Biochemist: The target is a PepSY domain-containing protein from Pasteurella atlantica: MEEGDLAGSIKVVEKFSTEKAMLNRIWNLKEVQASNQYVVNKSNGKRKLKLLISKSPSKKENTDYCIKVVEDNGTNYVTHYNFVIYPESGKIMYLDVITGEEIELTDWRKSQDQ

The starting antibody Fv, numbered sequentially along each chain, is: VH: EVQLVESGGGLVQPGGSLRLSCAASGFDIDDYSMHWVRQAPGKGLEWVASILAGRSAKSYADSVKGRFTISADTSKNTAYLQMNSLRAEDTAVYYCARALQGYRQTGSGAGLAYWGQGTLVTVSS VL: DIQMTQSPSSLSASVGDRVTITCRASQSIGNYLAWYQQKPGKAPKLLIYSADKLQSGVPSRFSGSRSGTDFTLTISSLQPEDFATYYCQQGRFNAITFGQGTKVEIK

The two are predicted to dock like this:
């Protein structure tokens, strides 16, 4: 399924697989899973978290993506988390909206435990 | 000259809605984080929400999460705060503020250098 | 959530006094701390950013310092225009927290 396609198909499949792989990595973060479980429980299964790609690569910037973890409350999306992911390295950073800085997941997790 | 002008405040009943605007001039809001900070009468400052329009990213205080929505229209150079399900404790002067430096620059910390004069929101029966 | 404990809540001082206001963060915030002055009916004015850097146009009698999670605003010689309320503010980890404020009054 992952490999074995023709060369042209491989390029297209790799692009889609990269975005799906990035979304899956964000989805599988323990904080995202815990928040989703909380939302599902509080809504009796009527709501859940979703992932949105909120920024794609620009002409000048590198190939990073901004991914929002949101809850659809029926009228709008409530953002729970903002992440930046770098597809070349696979690195995930927490986006600090206050400063615009990217925070290492380790540092962000320490702030959540205190 | 950097200027921020808030508008849209007024009297509203509990459970009601109101939309605040922050018209910006002298800079492009796509380049800076923009913030809403409120102050209840006789009380201290309380952060409400922030937006980084250039990254399409937002953050909210727990007290307003799910009820308020921050947004920006970069073509109008204006930030907004949509306030739904208003409560008496939301009564405050609402300030719009901009970060000291653009978010692609480092070293400014989290300082808010430019503020509007505020708009009053009163939530009462 | 990062808590900011600001002290004192108020103080009385005379012109010429040295005034010190402190804030303690509940966890490390690095230098992501600012100080503001607010006068009645006015928006806050940024005094200090990045814990110890003086904002443009702010008199040099204002200074900030950091020791670990303890932050200090100092006014070296209080002037009549310095009677106001002062706030510290942290802004790390995707949230802003203000201290409760310190009212500086005429003795």
């Amino acid at each position: 399924m992952e490999e074995g396609d023709l060369a042209g198909s491989i390029k297209v499949v790799e692009k889609f697989s990269t975005e799906k792989a990035m979304l899956n990595r964000i989805w599988n973060l323990k904080e995202v899973q815990a928040s989703n479980q909380y939302v599902v429980n509080k809504s009796n299964g009527k709501r859940k978290l979703k992932l949105l790609i909120s920024k794609s690569p620009s002409k000048k910037e590198n190939t990073d993506y901004c991914i929002k973890v949101v809850e659809d409350n029926g009228t709008n999306y409530v953002t729970h988390y903002n992440f930046v992911i770098y597809p070349e390295s696979g690195k995930i950073m927490y986006l600090d909206v206050i400063t615009g800085e990217e925070i290492e997941l380790t540092d962000w997790r320490k702030s959540q435990d205190q | 000259e950097v200027q921020l002008v808030e508008s849209g405040g007024g009297l509203v009943q509990p459970g009601g809605s109101l939309r605040l605007s922050c018209a910006a001039s002298g800079f492009d809001i796509d380049d800076y984080s923009m913030h809403w900070v409120r102050q209840a009468p006789g009380k201290g400052l309380e952060w409400v929400a922030s937006i980084l329009a250039g990254r399409s990213a937002k953050s909210y205080a727990d007290s307003v999460k799910g009820r308020f929505t921050i947004s920006a229209d970069t073509s109008k150079n204006t930030a907004y705060l949509q306030m739904n399900s208003l409560r008496a404790e939301d009564t405050a002067v609402y300030y719009c503020a901009r970060a000291l430096q653009g978010y692609r620059q480092t070293g400014s910390g989290a300082g808010l250098a430019y503020w509007g004069q505020g708009t009053l929101v009163t939530v009462s029966s | 959530d990062i808590q900011m404990t600001q002290s004192p809540s108020s103080l009385s001082a005379s012109v010429g006094d040295r005034v010190t206001i402190t804030c303690r963060a509940s966890q490390s915030i690095g230098n992501y701390l600012a100080w503001y002055q607010q006068k009645p009916g006015k928006a806050p004015k940024l005094l200090i950013y990045s814990a110890d850097k003086l904002q443009s146009g702010v008199p040099s009698r204002f200074s900030g310092s950091r020791s670990g999670t303890d932050f200090t605003l100092t006014i070296s010689s209080l002037q009549p225009e310095d009677f106001a309320t002062y706030y510290c503010q942290q802004g790390r980890f995707n949230a802003i927290t203000f201290g409760q404020g310190t009212k500086v009054e005429i003795k």

Where do they meet? Let's label binder residues heavy or light, leaving target residues unlabelled.

Structural biologist: Heavy His35, heavy Trp47 and light Ile96 surround Ile98 in a target loop. Heavy Arg55 forms salt bridges with Asp64 and Glu102. Every structure and binding effect here is computed, reflecting a prediction model's assessment of the interface rather than a measurement.

Biochemist: What does heavy Leu52Arg/Arg104Phe do?

Structural biologist: The leucine grazes Leu95, Val97 and Gly100; the arginine pairs with Glu61. The predicted loss is large, with no reliable pose. Adding charge near hydrophobic residues or removing the salt bridge could be responsible.

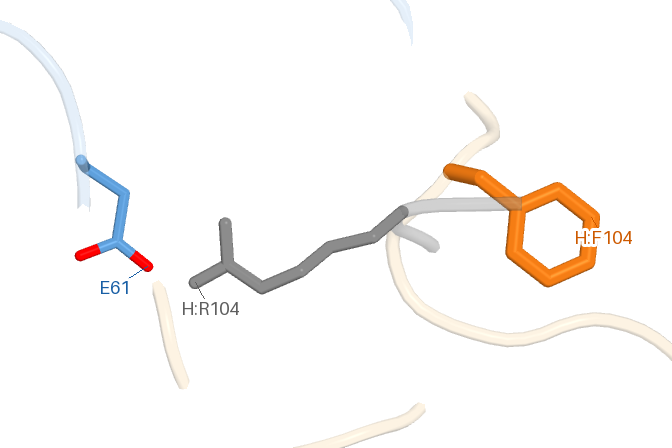
Heavy Arg104Phe overlaid on the parent pose near Glu61, with the old side chain gray, the new orange and target residues blue. In every panel, a dashed line is a polar contact in that particular model; only those that persist from model to model count as bonds in the text.

Biochemist: And heavy Ala57Met/light Arg92Asn?

Structural biologist: The alanine rests against Asn82; the arginine skims Asp96. This variant is expected to be a much weaker binder and cannot be placed confidently. Methionine may crowd the site, though neither mutation is isolated.

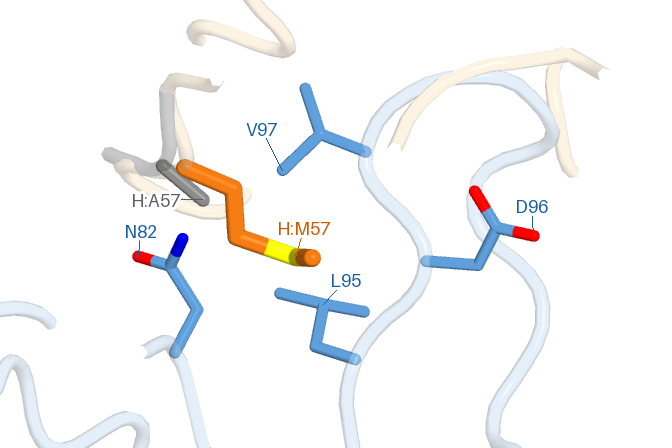
Heavy Ala57Met overlaid on the parent pose near Asn82 and Val97.

Biochemist: Light Ala95Ser?

Structural biologist: That alanine brushes Ile98. Predicted binding is essentially unchanged. Serine stays equally peripheral and is not kept.

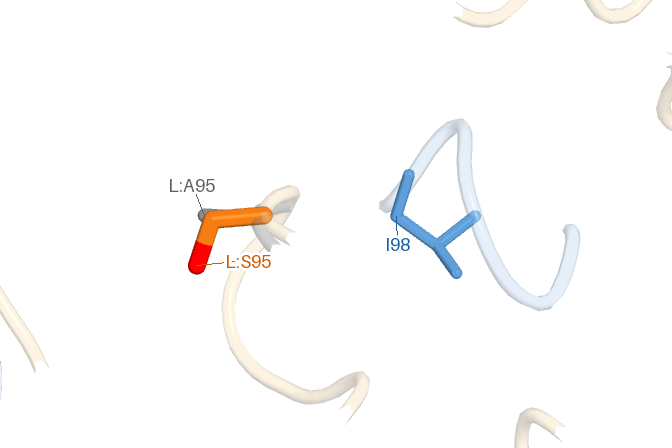
Light Ala95Ser beside Ile98.

Biochemist: What about heavy Ala57Tyr, against Asn82?

Structural biologist: A large predicted loss, without a dependable pose. Together with the methionine variant, it suggests little room here.

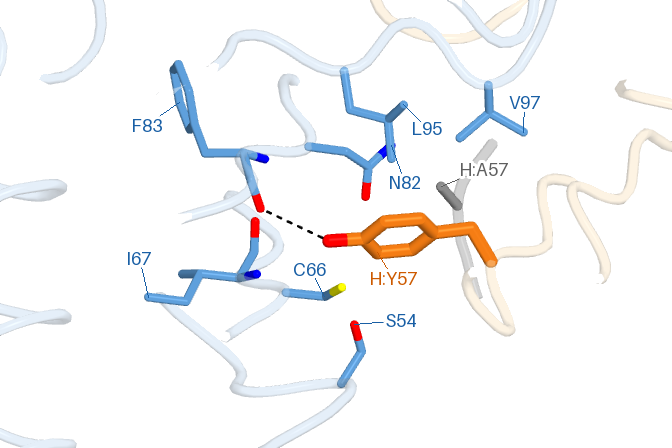
Heavy Ala57Tyr with Cys66, Asn82 and Leu95.

Biochemist: Heavy Ser56Ala?

Structural biologist: The serine lightly contacts Ser54, Lys68 and Asn82. Expected binding stays level. Alanine meets Ser54 through packing and a backbone hydrogen bond, but heavy Lys58 approaches Lys68, perhaps offsetting that. The parent sequence stands.

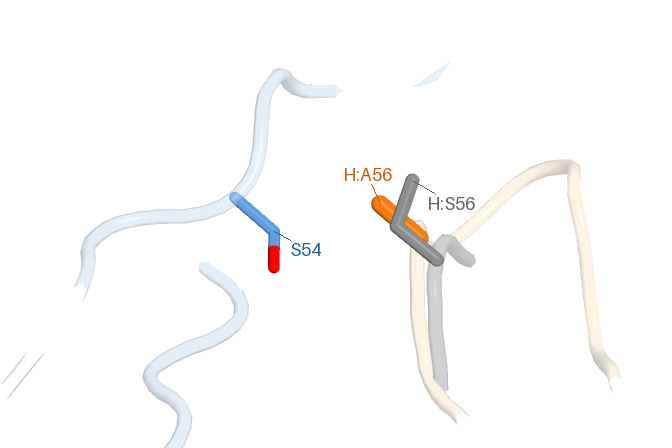
Heavy Ser56Ala beside Ser54.

Biochemist: How about heavy Ser50Gly/light Asn94Leu?

Structural biologist: The serine grazes Val97 and Ile98; the asparagine hydrogen-bonds with Tyr94, Asp96 and Val97. The pair gives a predicted loss and an uncertain pose. Leucine cannot make side-chain hydrogen bonds, and glycine may loosen its surroundings.

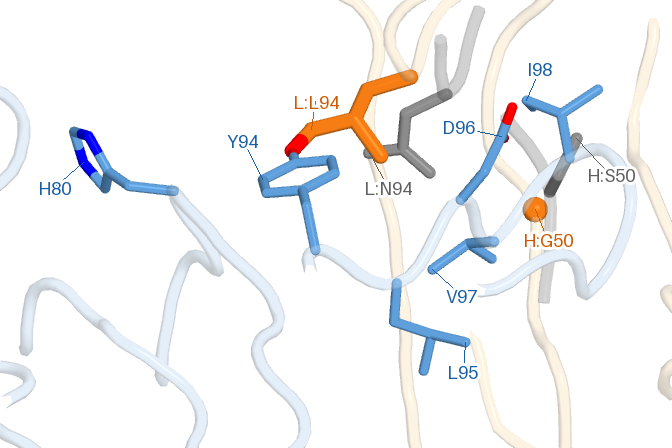
Heavy Ser50Gly/light Asn94Leu with Tyr94, Val97 and Ile98.

Biochemist: Heavy Tyr103His/light Arg92Gln/light Ala95Tyr?

Structural biologist: The originals make only glancing contacts between Asp96 and Gly100. Little change is predicted, and none is retained. The pose shifts: heavy Ser33 and heavy His35 gain hydrogen bonds to the target backbone, possibly balancing lost Asn82 contacts.

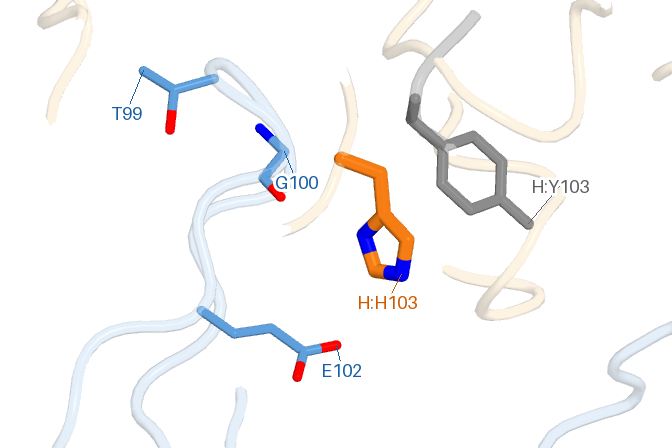
Heavy Tyr103His with Thr99, Gly100 and Glu102.

Biochemist: Heavy His35Trp?

Structural biologist: The histidine lies against Ile98. Tryptophan is expected to give a weaker binder. No convincing pose emerges; the larger ring probably fits poorly.

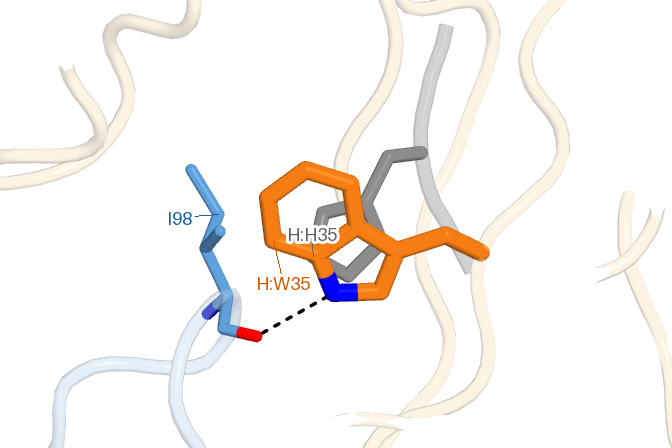
Heavy His35Trp beside Ile98.

Biochemist: What happens with heavy Ser56Asp?

Structural biologist: Replacing that serine near Lys68 brings a predicted gain. Aspartate forms a salt bridge and a backbone hydrogen bond to the lysine. Since alanine made no difference, charge pairing is the likely benefit. This becomes the parent sequence.

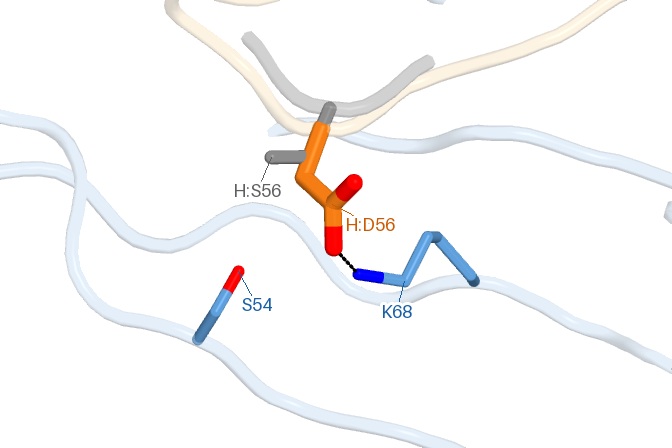
Heavy Ser56Asp with Ser54 and Lys68.

Biochemist: Heavy Ala110Ser/light Phe93Gly?

Structural biologist: The alanine skims Ile98 and Thr99; the phenylalanine leans on Trp108 and Ser111, its backbone bonding to Asp96. The variant is expected to be a stronger binder, and both mutations are kept. Neither new residue makes much contact, but heavy Leu52 reaches Val97 and heavy Gln101 bonds to Thr99's backbone, while heavy Asp56 loosens from Lys68. The benefit may be indirect.

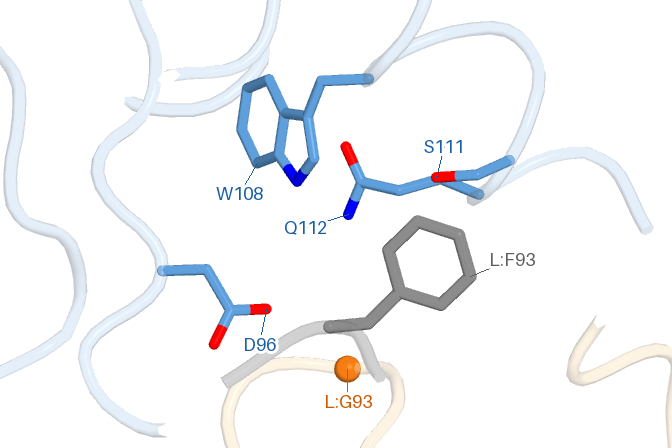
Light Phe93Gly with Asp96, Trp108 and Ser111.

Biochemist: Heavy Asp28Gly/heavy Ser50Asn/light Ile96Leu?

Structural biologist: The aspartate has no steady partner, the serine grazes Val97 and Ile98, and the isoleucine presses on Ile98. A large loss is predicted. Asparagine bonds to the target backbone and leucine still meets Ile98, but the pose shifts and Asn82 contacts disappear. These changes identify no clear cause.

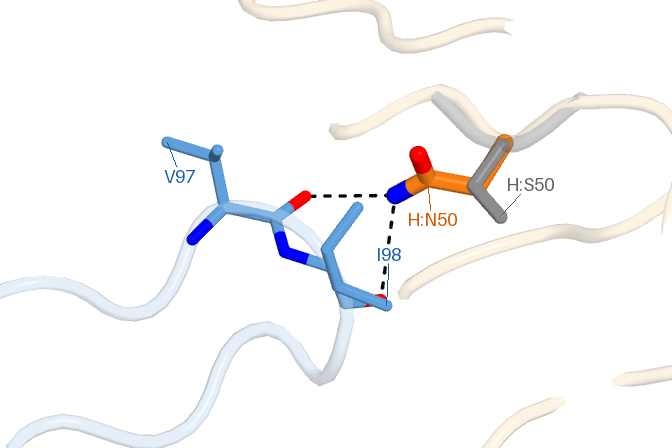
Heavy Ser50Asn near Val97 and Ile98, with the parent overlaid on the new pose.

Biochemist: Heavy Ser110Thr?

Structural biologist: The serine just reaches Ile98 and Thr99. Threonine is expected to make a far weaker binder. It brushes only Ile98, and heavy Leu52 loses Val97. Alanine and serine both fit, so branching may be the problem.

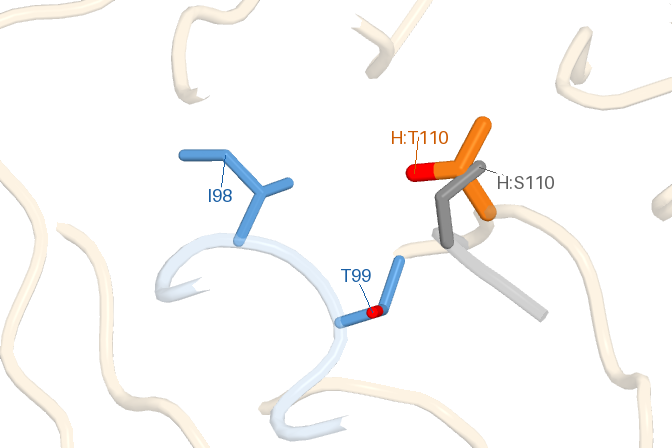
Heavy Ser110Thr with Ile98 and Thr99.

Biochemist: And heavy Asp56Pro?

Structural biologist: In this parent sequence, the aspartate only grazes Lys68. Still, the predicted loss is large, leaving no trustworthy pose. Proline may distort heavy CDR2, where alanine was tolerated.

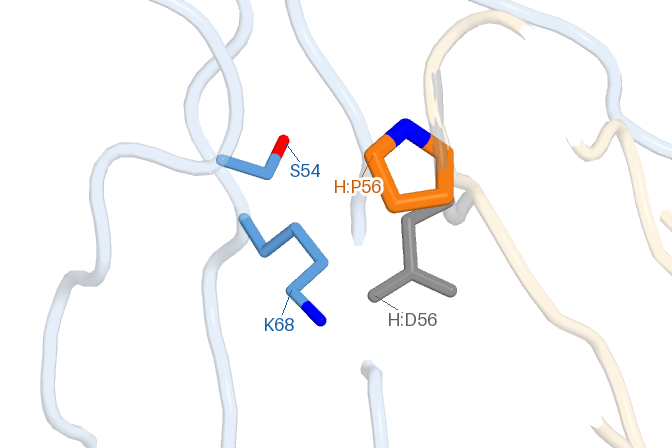
Heavy Asp56Pro with Ser54 and Lys68.

Biochemist: Heavy Arg55Lys/Asp56Ser/Tyr103Arg?

Structural biologist: The arginine pairs with Asp64 and contacts Ser56, Cys66 and Leu95; the aspartate is near Lys68; the tyrosine touches Gly100 and bonds to Glu102. The result is a predicted loss. In a shifted pose, lysine bridges Asp64 and Glu102, while the other replacements contact little. Losing the aspartate may contribute.

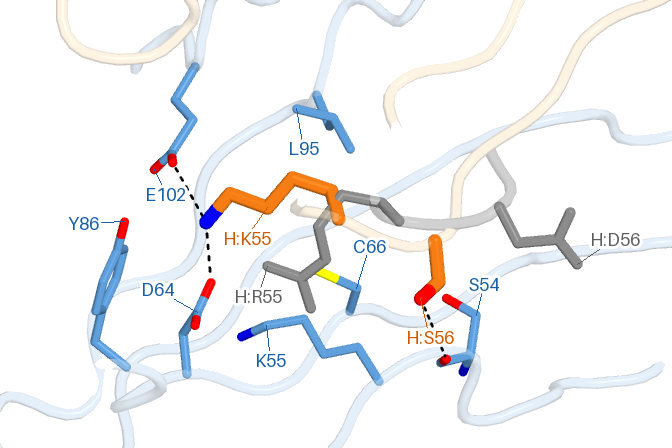
Heavy Arg55Lys/Asp56Ser with Ser54, Asp64 and Glu102.

Biochemist: Heavy Tyr103Arg/heavy Thr106Pro/light Asn94Lys?

Structural biologist: The tyrosine meets Gly100 and Glu102, the threonine Glu101, and the asparagine Tyr94, Asp96 and Val97. This is a predicted gain, and all three enter the parent sequence. The pose shifts, with heavy Arg103 bonding to Ser58 and pairing with Glu61, and heavy Asp28 pairing with Lys60. Proline has no steady contact; lysine skims Thr79, His80 and Ile98. The new salt bridges may help, but the same arginine accompanied a loss before, so context appears to matter.

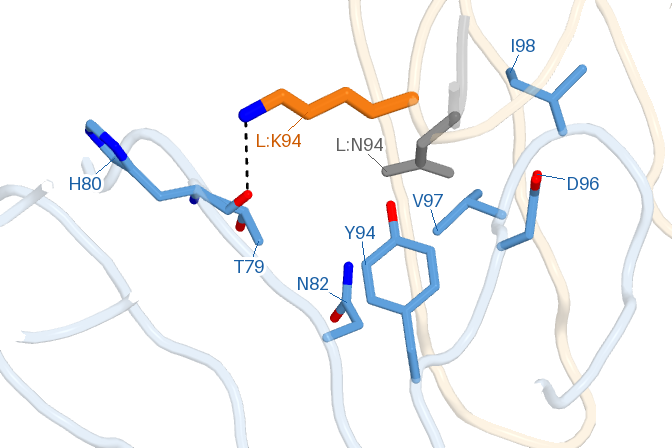
Light Asn94Lys with Thr79, His80, Tyr94 and Ile98.

Biochemist: Heavy Ser33Arg/Gly107Leu?

Structural biologist: The serine bonds to the backbone of Val97 and Gly100; the glycine brushes Glu101. Expect a much weaker binder, with no reliable pose. Arginine is probably too long for serine's role, though leucine could also interfere.

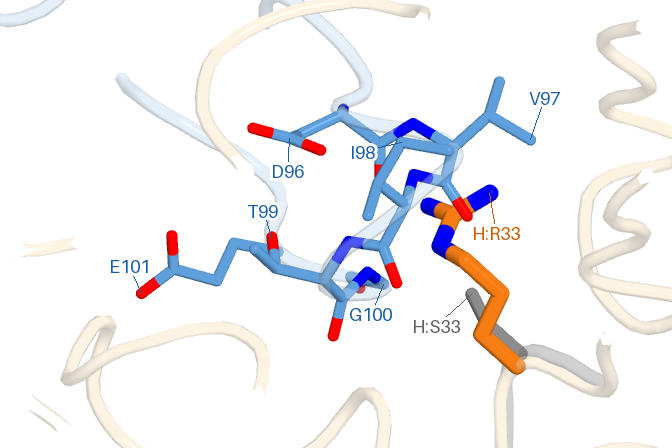
Heavy Ser33Arg overlaid on the parent pose near Val97, Ile98 and Gly100.

Biochemist: Heavy Gly109Asn?

Structural biologist: The glycine scarcely reaches Thr99. Predicted binding holds steady, so the mutation is dropped. Asparagine adds packing and hydrogen bonds with Thr99 and Glu101, while heavy Asp56 loses Pro57, possibly an even trade.

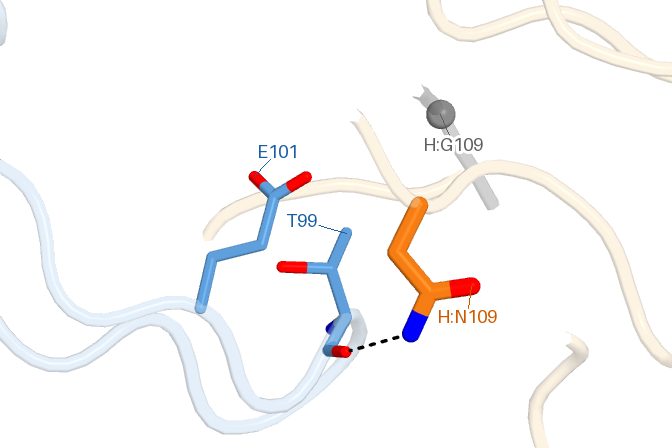
Heavy Gly109Asn with Thr99 and Glu101.

Biochemist: Which design comes out best?

Structural biologist: The one carrying heavy Ser56Asp/Tyr103Arg/Thr106Pro/Ala110Ser and light Phe93Gly/Asn94Lys. Its interface is confidently modelled, and it is expected to be a far stronger binder than the start: VH: EVQLVESGGGLVQPGGSLRLSCAASGFDIDDYSMHWVRQAPGKGLEWVASILAGRDAKSYADSVKGRFTISADTSKNTAYLQMNSLRAEDTAVYYCARALQGRRQPGSGSGLAYWGQGTLVTVSS VL: DIQMTQSPSSLSASVGDRVTITCRASQSIGNYLAWYQQKPGKAPKLLIYSADKLQSGVPSRFSGSRSGTDFTLTISSLQPEDFATYYCQQGRGKAITFGQGTKVEIK

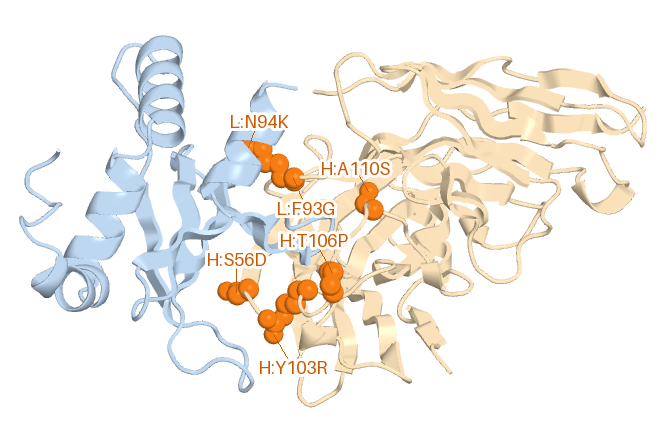
The final complex, with the target pale blue, the binder pale orange and mutated side chains as orange spheres.

Biochemist: So what does this target want?

Structural biologist: The predictions favor enclosing Ile98 with the rings of heavy His35 and heavy Trp47 and aliphatic light Ile96, while small heavy Ser33 and light Gly93 bond to the neighboring backbone. Hydrophobic heavy Leu52 covers Leu95.

They also favor complementary charges around that core: heavy Arg55 against Asp64 and Glu102, heavy Arg103 and heavy Arg104 against Glu61, heavy Asp28 and heavy Asp31 against Lys60, and heavy Asp56 near Lys68. They disfavor bulky rings at heavy 57, tryptophan at heavy 35, proline at heavy 56 and threonine's branch at heavy 110.